The starting design was a 64-residue minibinder that laid two helices against its target, a GNAT-family acetyltransferase from Bacillota.

Target sequence: MMIREYKPDDCVFLAQLFYDTVHTINAKDYTKEQLDVWATGTVDLNEWNRTFLDHTTLVAVDNGVIVGFADLDGKGYLDRLYVHKDYQGKGIATALSNELERRAKEEVVCFKTEASITAKLFFEKIGYTVQAKQIVVRGGVPLTNFKMIKDKDVINRSSITKR

Starting sequence: MQTIEQVKFWIKLWQRAIAHRRRIINSKRSKREDKRAARRMLKLAIKFLAEYRRKLKELEAAAQ

In silico complex, binder last:
């Protein structure tokens, strides 16, 4: 498994991975109606490509297969983190998150995300804490997620001391 | 649980992805490493297209 920078030619594969993962993995925690407004049956690849190019976007590849991706904006907001439905539980999300944090700009003092119910425990495991449970309404459908935060200074000190 | 319309959207999307990779592979202007990457991505795109075409047949049969 290797991690590399996003390229525009990846975009359609990332959109497919996102759709498949939301509609399989997240189905245990969300209703069909909720999944349908989260990952609709269509995608705007031009908008996806634009945001991926504006962010630090990383792609995980295993034997020529894209197995995950994640993107971090310039303010430390983790916008997307998705792992291929057939590659769960293999440390891919951790590897992507760690590399994004390593590449973050020096002025970033903390990392923030809005975690799904499904992803909440993963983010807690890697050092995020819940700041708020919230309901986001999309297309008239309420979805629960969690605002979560991780201090960059704690990450740096933890990395130093674990040697 | 995709609809017929959603499956047709993805078929068109993967058809475009295949055409794009073929243009890269067949162009004398493309770098060798870009052609290699395009060949790998082409194989994946063809696989996805076949999966969606099979899904479309299943959905059309169920709608009768």
């Amino acid at each position: 498994m290797m991690i590399r920078e996003y390229k525009p030619d990846d975009c359609v594969f990332l959109a497919q991975l996102f759709y498949d993962t939301v509609h399989t993995i997240n189905a245990k925690d969300y209703t069909k109606e909720q999944l349908d407004v989260w990952a609709t049956g269509t995608v705007d690849l031009n908008e996806w490509n634009r945001t991926f190019l504006d962010h630090t976007t990383l792609v995980a590849v295993d034997n020529g297969v894209i197995v995950g991706f994640a993107d971090l904006d310039g303010k430390g907001y983790l916008d997307r983190l998705y792992v291929h439905k057939d590659y769960q539980g293999k440390g891919i999300a951790t590897a992507l998150s760690n590399e994004l944090e390593r590449r973050a700009k020096e002025e970033v003092v903390c990392f923030k995300t809005e975690a799904s119910i499904t992803a909440k425990l993963f983010f807690e495991k890697i050092g995020y804490t819940v700041q708020a449970k919230q309901i986001v309404v999309r297309g008239g459908v309420p979805l629960t997620n969690f605002k979560m935060i991780k201090d960059k200074d704690v990450i740096n000190r933890s990395s130093i001391t674990k040697r | 649980m995709q609809t017929i319309e959603q499956v047709k959207f993805w078929i068109k999307l993967w058809q475009r992805a295949i055409a794009h990779r073929r243009r890269i592979i067949n162009s004398k202007r493309s770098k060798r490493e870009d052609k290699r990457a395009a060949r790998r991505m082409l194989k994946l795109a063809i696989k996805f297209l076949a999966e969606y075409r099979r899904k479309l047949k299943e959905l059309e049969a169920a709608a009768q």

The binder's first helix set W10, L13 and W14 against a largely helical target surface that included V12, F13, A15 and Q16, while its H20 and R21 reached target D9. Its second helix contributed M41, L44, F48 and Y52 around target F13 and Q16. All structures were computed, and the effect of each substitution was inferred from prediction rather than measured. Each design was made from, and compared with, the best so far, termed the template.

## Design 1: W10H and A45G

Binder W10 lay against target A15, Q16 and V43, and binder A45 grazed target F13. Under W10H and A45G, predicted binding was far worse. No reliable pose emerged. Histidine offers less nonpolar surface than tryptophan and glycine destabilizes helices, so either could have been responsible.

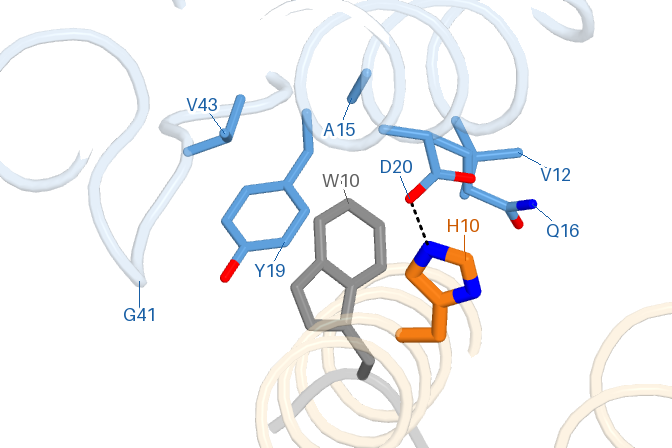
W10H near target A15, Q16 and V43, with the old side chain gray, the new one orange and target residues blue. Only one of the repeated predictions is pictured each time, with dashes for its possible hydrogen bonds; a bond that most other predictions lack is treated as absent in the text.

## Design 2: L44F and A45T

Both residues faced target F13 from the second helix, L44 closely and A45 marginally. With L44F and A45T, the binder ended up binding far worse in the model. It could not be placed with confidence, perhaps because the larger side chains crowded target F13.

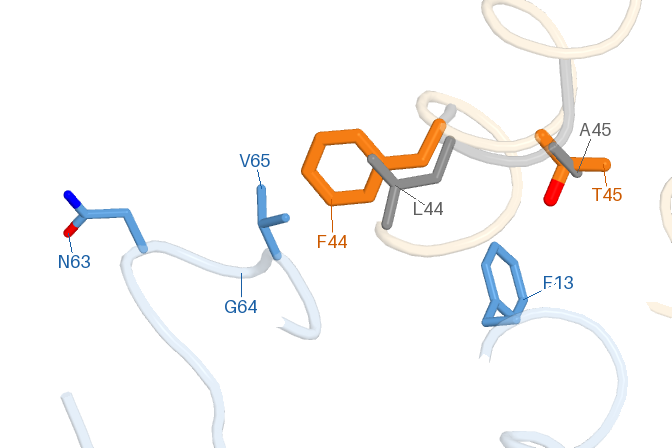
L44F and A45T near target F13, with the variant laid onto the earlier pose.

## Design 3: Q2E and R21K

Binder Q2 hydrogen-bonded to target Y19, and binder R21 to the backbone of target D9. When Q2E and R21K were made, binding was expected to be much poorer. The pose shifted, leaving K21 against target F13 and E2 near the like-charged target D44. Losing polar anchors at both ends of the first helix may have allowed the move.

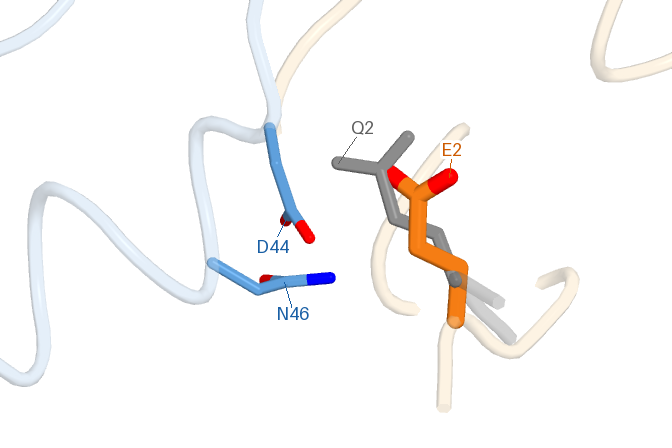
Q2E near target D44 and N46, with the old binder laid onto the new pose.

## Design 4: W10M and L44I

Binder W10 covered target A15, Q16 and V43, and binder L44 met target F13. Relative to the template, W10M and L44I made a much poorer predicted binder. No dependable pose was found although both replacements were hydrophobic, suggesting that shape mattered at one or both sites.

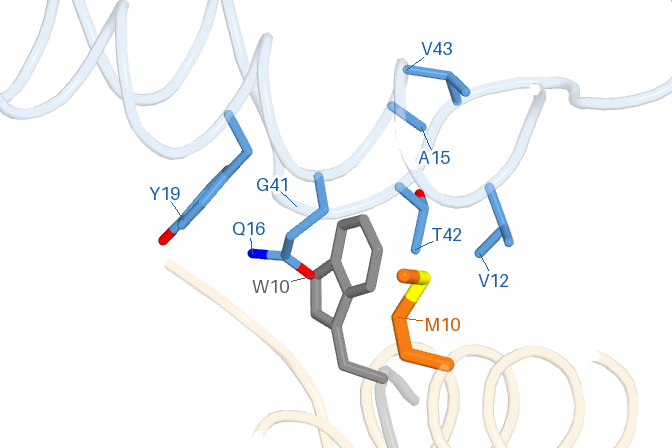
W10M near target A15, Q16 and V43.

## Design 5: M41K

Binder M41, in the second helix, rested on target F13. Under M41K, predicted binding was better, and this design became the template. Lysine kept that contact and added a salt bridge to target D10. Its aliphatic stem probably stood in for methionine, while the new ion pair outweighed repulsion from target R4.

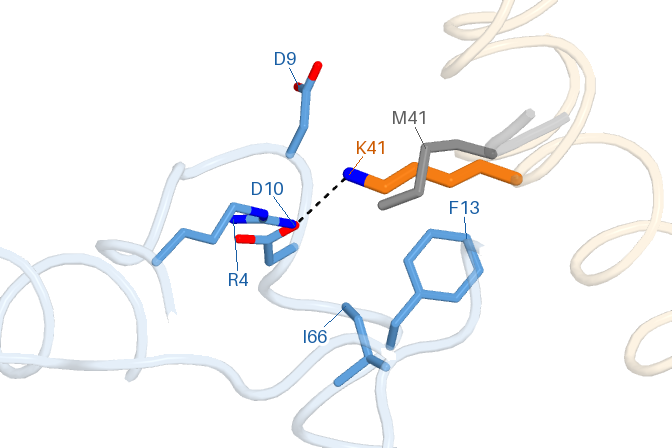
M41K among target R4, D9, D10 and F13.

## Design 6: M1Q and W14F

Binder M1 brushed target K32, while binder W14 contacted target V12, F13 and Q16, hydrogen-bonding to the last. With M1Q and W14F, the binder ended up with worse modelled binding. Q1 remained peripheral, and F14 kept the packing but lacked the indole NH needed for the hydrogen bond, a plausible cause. Binder A45 and F48 settled against target F13, but binder Q2 lost its bond to target Y19.

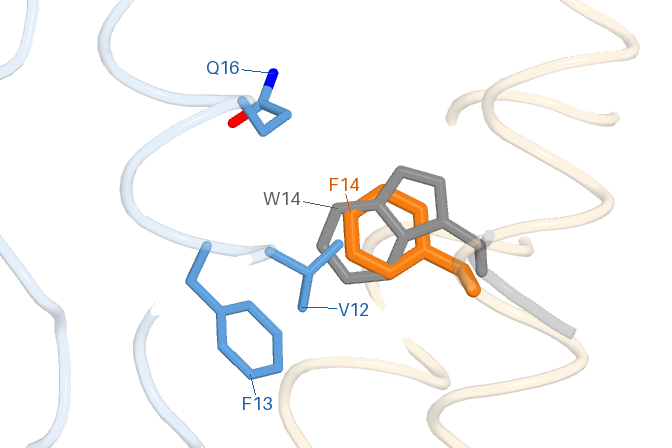
W14F against target V12, F13 and Q16.

## Design 7: Q2M and F9Q

Binder Q2 hydrogen-bonded to target Y19, and binder F9 lay on target loop residues T42 and V43. When Q2M and F9Q were made, binding was expected to be better, and both were carried forward. M2 nestled against target Y19 and G41, and Q9 bonded to the backbone of target V43. New hydrogen bonds also joined binder Q6 to target T42 and the binder's M1 backbone to target D36, so the whole N-terminal end may have seated better.

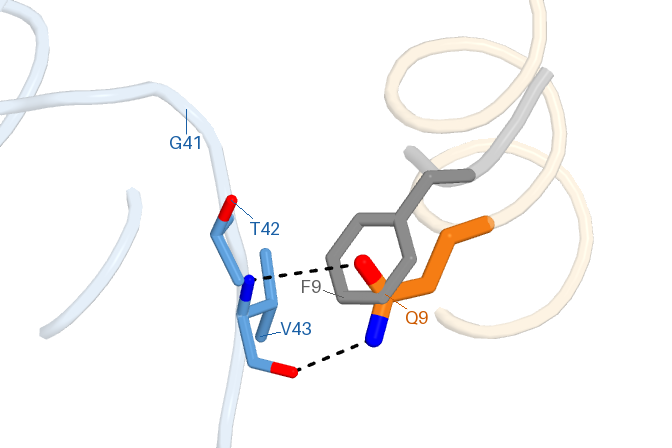
F9Q beside target G41, T42 and V43.

## Design 8: Q6S and K41Y

Binder Q6 hydrogen-bonded to target T42 and the T40 backbone, and binder K41 now paired with both target D9 and D10. Relative to the template, Q6S and K41Y made a far poorer predicted binder. Serine scarcely reached the loop. Tyrosine bonded to target R4 and contacted F13 and I66, but this apparently could not replace the lost salt bridges and loop contacts.

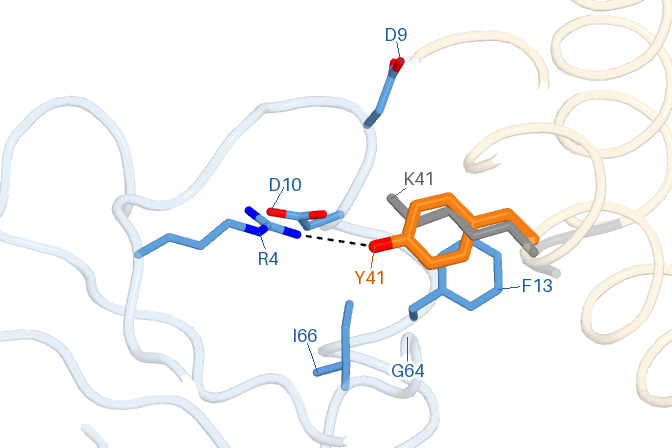
K41Y among target R4, D9, D10, F13 and I66.

## Design 9: L13D and R21K

Binder L13 leaned on target L45, and binder R21 held target D9 through a salt bridge and a backbone hydrogen bond. Under L13D and R21K, predicted binding was much worse. K21 kept only the salt bridge, and D13 put a carboxylate against target L45, probably at a desolvation cost. Binder Q6 and K41 also lost contacts.

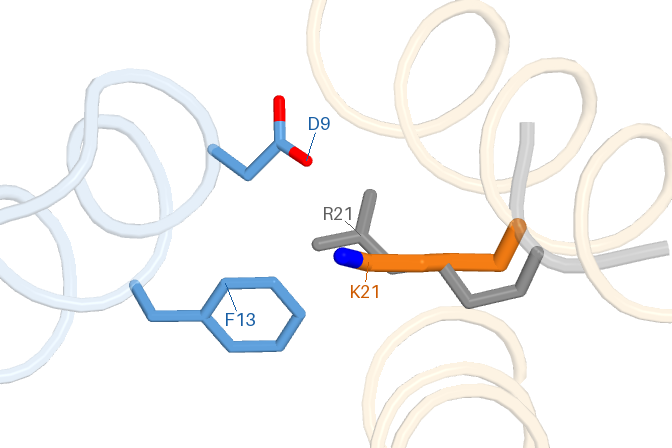
R21K near target D9 and F13.

## Design 10: R21F and F48Y

Binder R21 paired with target D9, and binder F48 lay against target Q16. With R21F and F48Y, the binder ended up binding about as well as before in the model, and the template was retained. F21 contacted target D9 and F13, and Y48 stayed on target Q16. New packing may have offset the lost salt bridge.

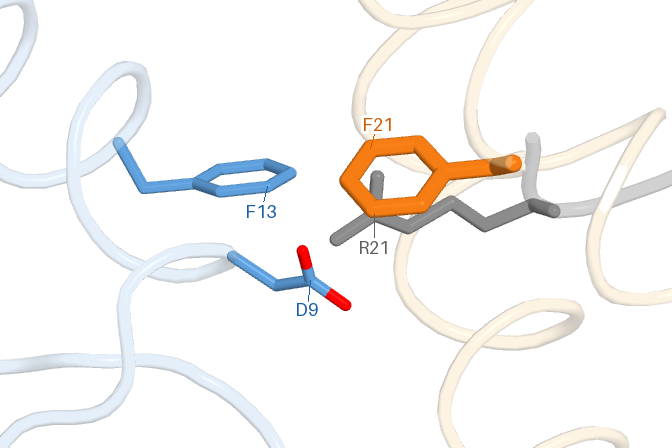
R21F near target D9 and F13.

## Design 11: M1R and Q9L

The binder's M1 backbone bonded to target D36, and its Q9 to the target V43 backbone. When M1R and Q9L were made, binding was expected to be far poorer. R1 sat near target K32, suggesting repulsion, and L9 made no persistent contact. Binder K41 also lost its salt bridge to target D9.

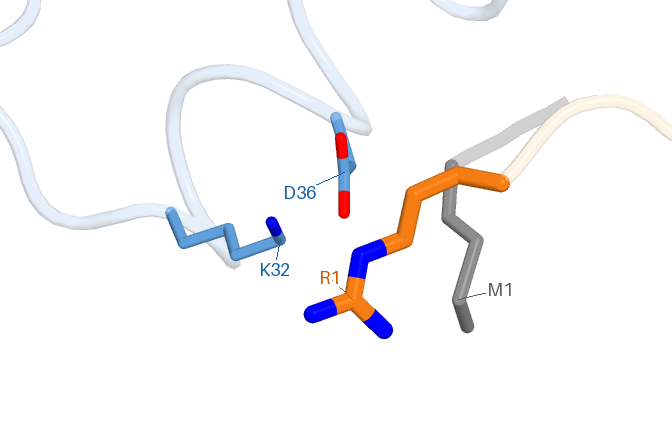
M1R near target K32 and D36.

## Design 12: Y52K

Binder Y52 both covered and hydrogen-bonded to target Q16. Relative to the template, Y52K made a much poorer predicted binder. Lysine hardly reached target Q16, and binder W14 lost its own bond to that residue. The tyrosine therefore seemed to help hold the glutamine in place for both helices.

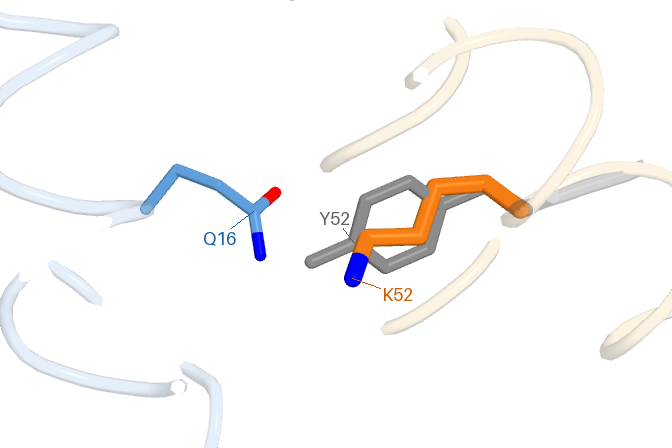
Y52K beside target Q16.

## Design 13: Q9K and R40H

Binder Q9 bonded to the target V43 backbone, and binder R40 rested on target G64. Under Q9K and R40H, predicted binding was far worse. H40 still met target G64, K9 only skimmed target V43, and the binder's M1 backbone let go of target D36. These modest changes did not clearly explain so large a loss.

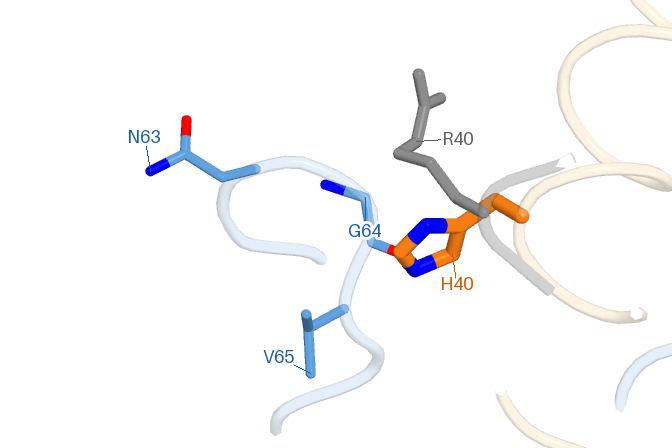
R40H near target N63, G64 and V65.

## Design 14: L44Y and F48V

In the second helix, L44 contacted target F13 and F48 contacted target Q16. With L44Y and F48V, the binder ended up with far worse modelled binding. Both replacements kept their partners, but binder W10 lost target Q16 and binder K41 lost target D9. Enlarging one side chain while shrinking the other may have disturbed the overall fit.

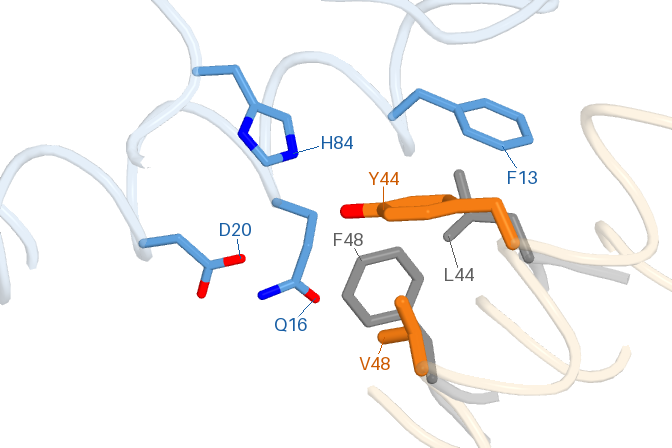
L44Y and F48V near target F13, Q16 and D20.

## Design 15: M2A and H20R

Binder M2 lay against target Y19 and G41, and binder H20 hydrogen-bonded to target D9. When M2A and H20R were made, binding was expected to be much poorer. R20 gained a salt bridge to target D9, but alanine made only glancing contact with target Y19 and T40. The lost packing was a plausible cause, although a cost from arginine could not be excluded.

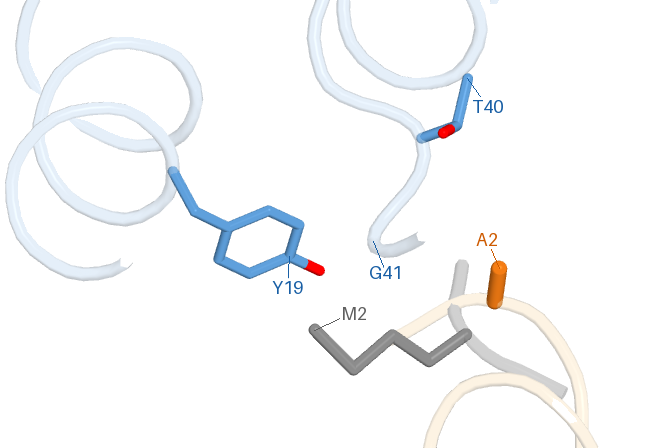
M2A near target Y19, T40 and G41.

## Design 16: L13I and Y52F

Binder L13 contacted target L45, and binder Y52 bonded to target Q16. Relative to the template, L13I and Y52F made a poorer predicted binder. I13 touched target V12 as well as L45. F52 stayed against target Q16 without a hydrogen bond, and binder W10 lost contact with that glutamine, again suggesting a role for the tyrosine hydroxyl.

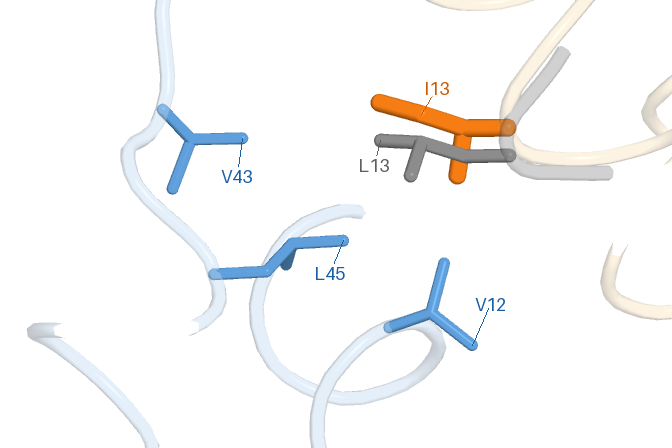
L13I among target V12, V43 and L45.

## Design 17: W14I and A17D

Binder W14 spanned target V12, F13 and Q16, and binder A17 lightly touched target V12. Under W14I and A17D, predicted binding was far worse. No credible pose remained, plausibly because a large ring was removed while a charge was introduced beside a nonpolar patch.

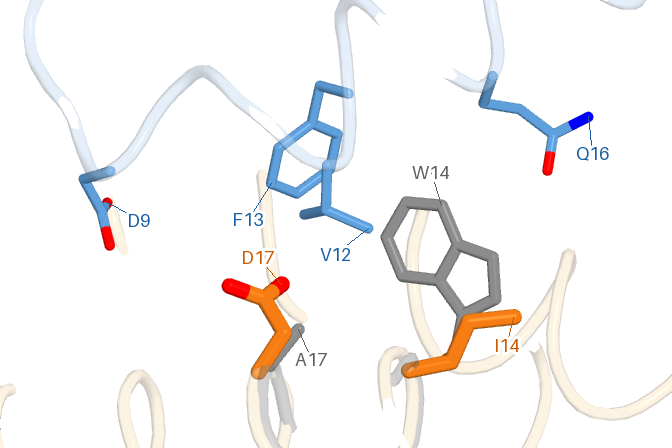
W14I and A17D near target V12, F13 and Q16, with the variant laid onto the earlier pose.

## Design 18: Q9N and F48Y

Binder Q9 bonded to the target V43 backbone, and binder F48 rested on target Q16. With Q9N and F48Y, the binder ended up with about the same modelled binding, and the template stood. Y48 preserved its contact, whereas the shorter N9 had no lasting partner. The bond to target V43 thus appeared dispensable.

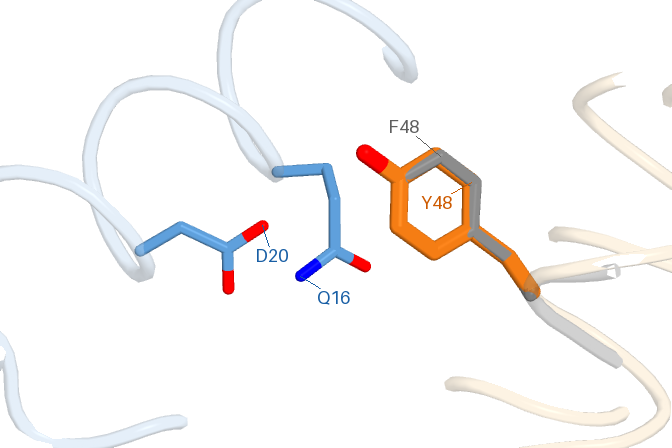
F48Y near target Q16 and D20.

## Design 19: R21Q and A37D

Binder R21 formed a salt bridge with target D9, while binder A37 had no consistent contact. When R21Q and A37D were made, binding was expected to be better, and both were adopted. Q21 hydrogen-bonded to target D9, while binder H20 traded its bond to that residue for packing. D37 formed a salt bridge with target K7, which may have outweighed its proximity to the like-charged target D9.

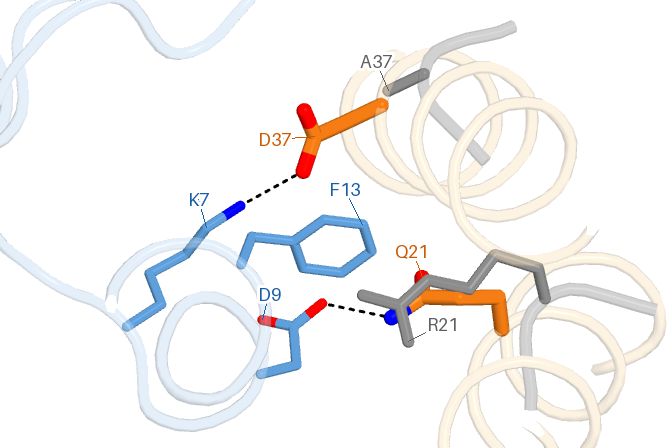
R21Q and A37D near target K7, D9 and F13.

## The resulting interface

Design 19 was the best overall, carrying Q2M, F9Q, R21Q, A37D and M41K. Its interface was modelled with confidence, and its predicted binding was far better than that of the starting design.

Final sequence: MMTIEQVKQWIKLWQRAIAHQRRIINSKRSKREDKRDARRKLKLAIKFLAEYRRKLKELEAAAQ

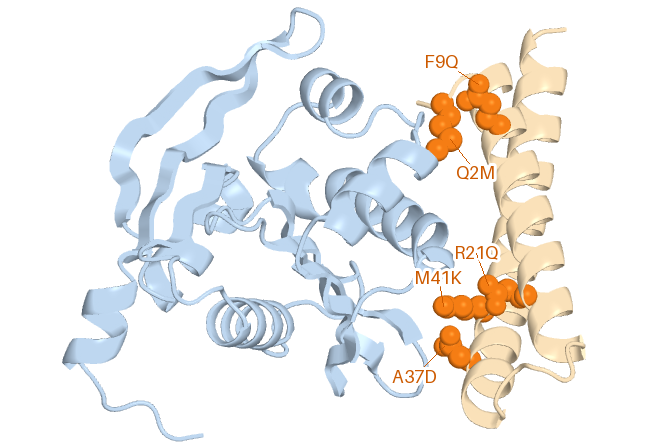
The final complex, with the target pale blue, the binder pale orange and side chains that differ from the start as orange spheres.

The predictions favored a largely aromatic core around target V12, F13 and Q16: tryptophans at binder positions 10 and 14, leucine at 44, phenylalanine or tyrosine at 48, and tyrosine at 52, with L13 covering target L45. At the charged edge they favored lysine at 41 for target D9 and D10, and aspartate at 37 for target K7 together with glutamine at 21, where a positive charge seemed unnecessary. At the N-terminal end they favored methionine at 2 against target Y19 and glutamine at 6 along the target's T40–T42 loop, with glutamine or asparagine at 9.

They disfavored shrinking the tryptophans, reshaping L44, removing the hydrogen-bonding groups around target Q16, introducing acids at binder positions 13 or 17, and placing arginine near target K32. Only M41K and Y52K were tested alone, so the other preferences rested on paired substitutions and were less certain.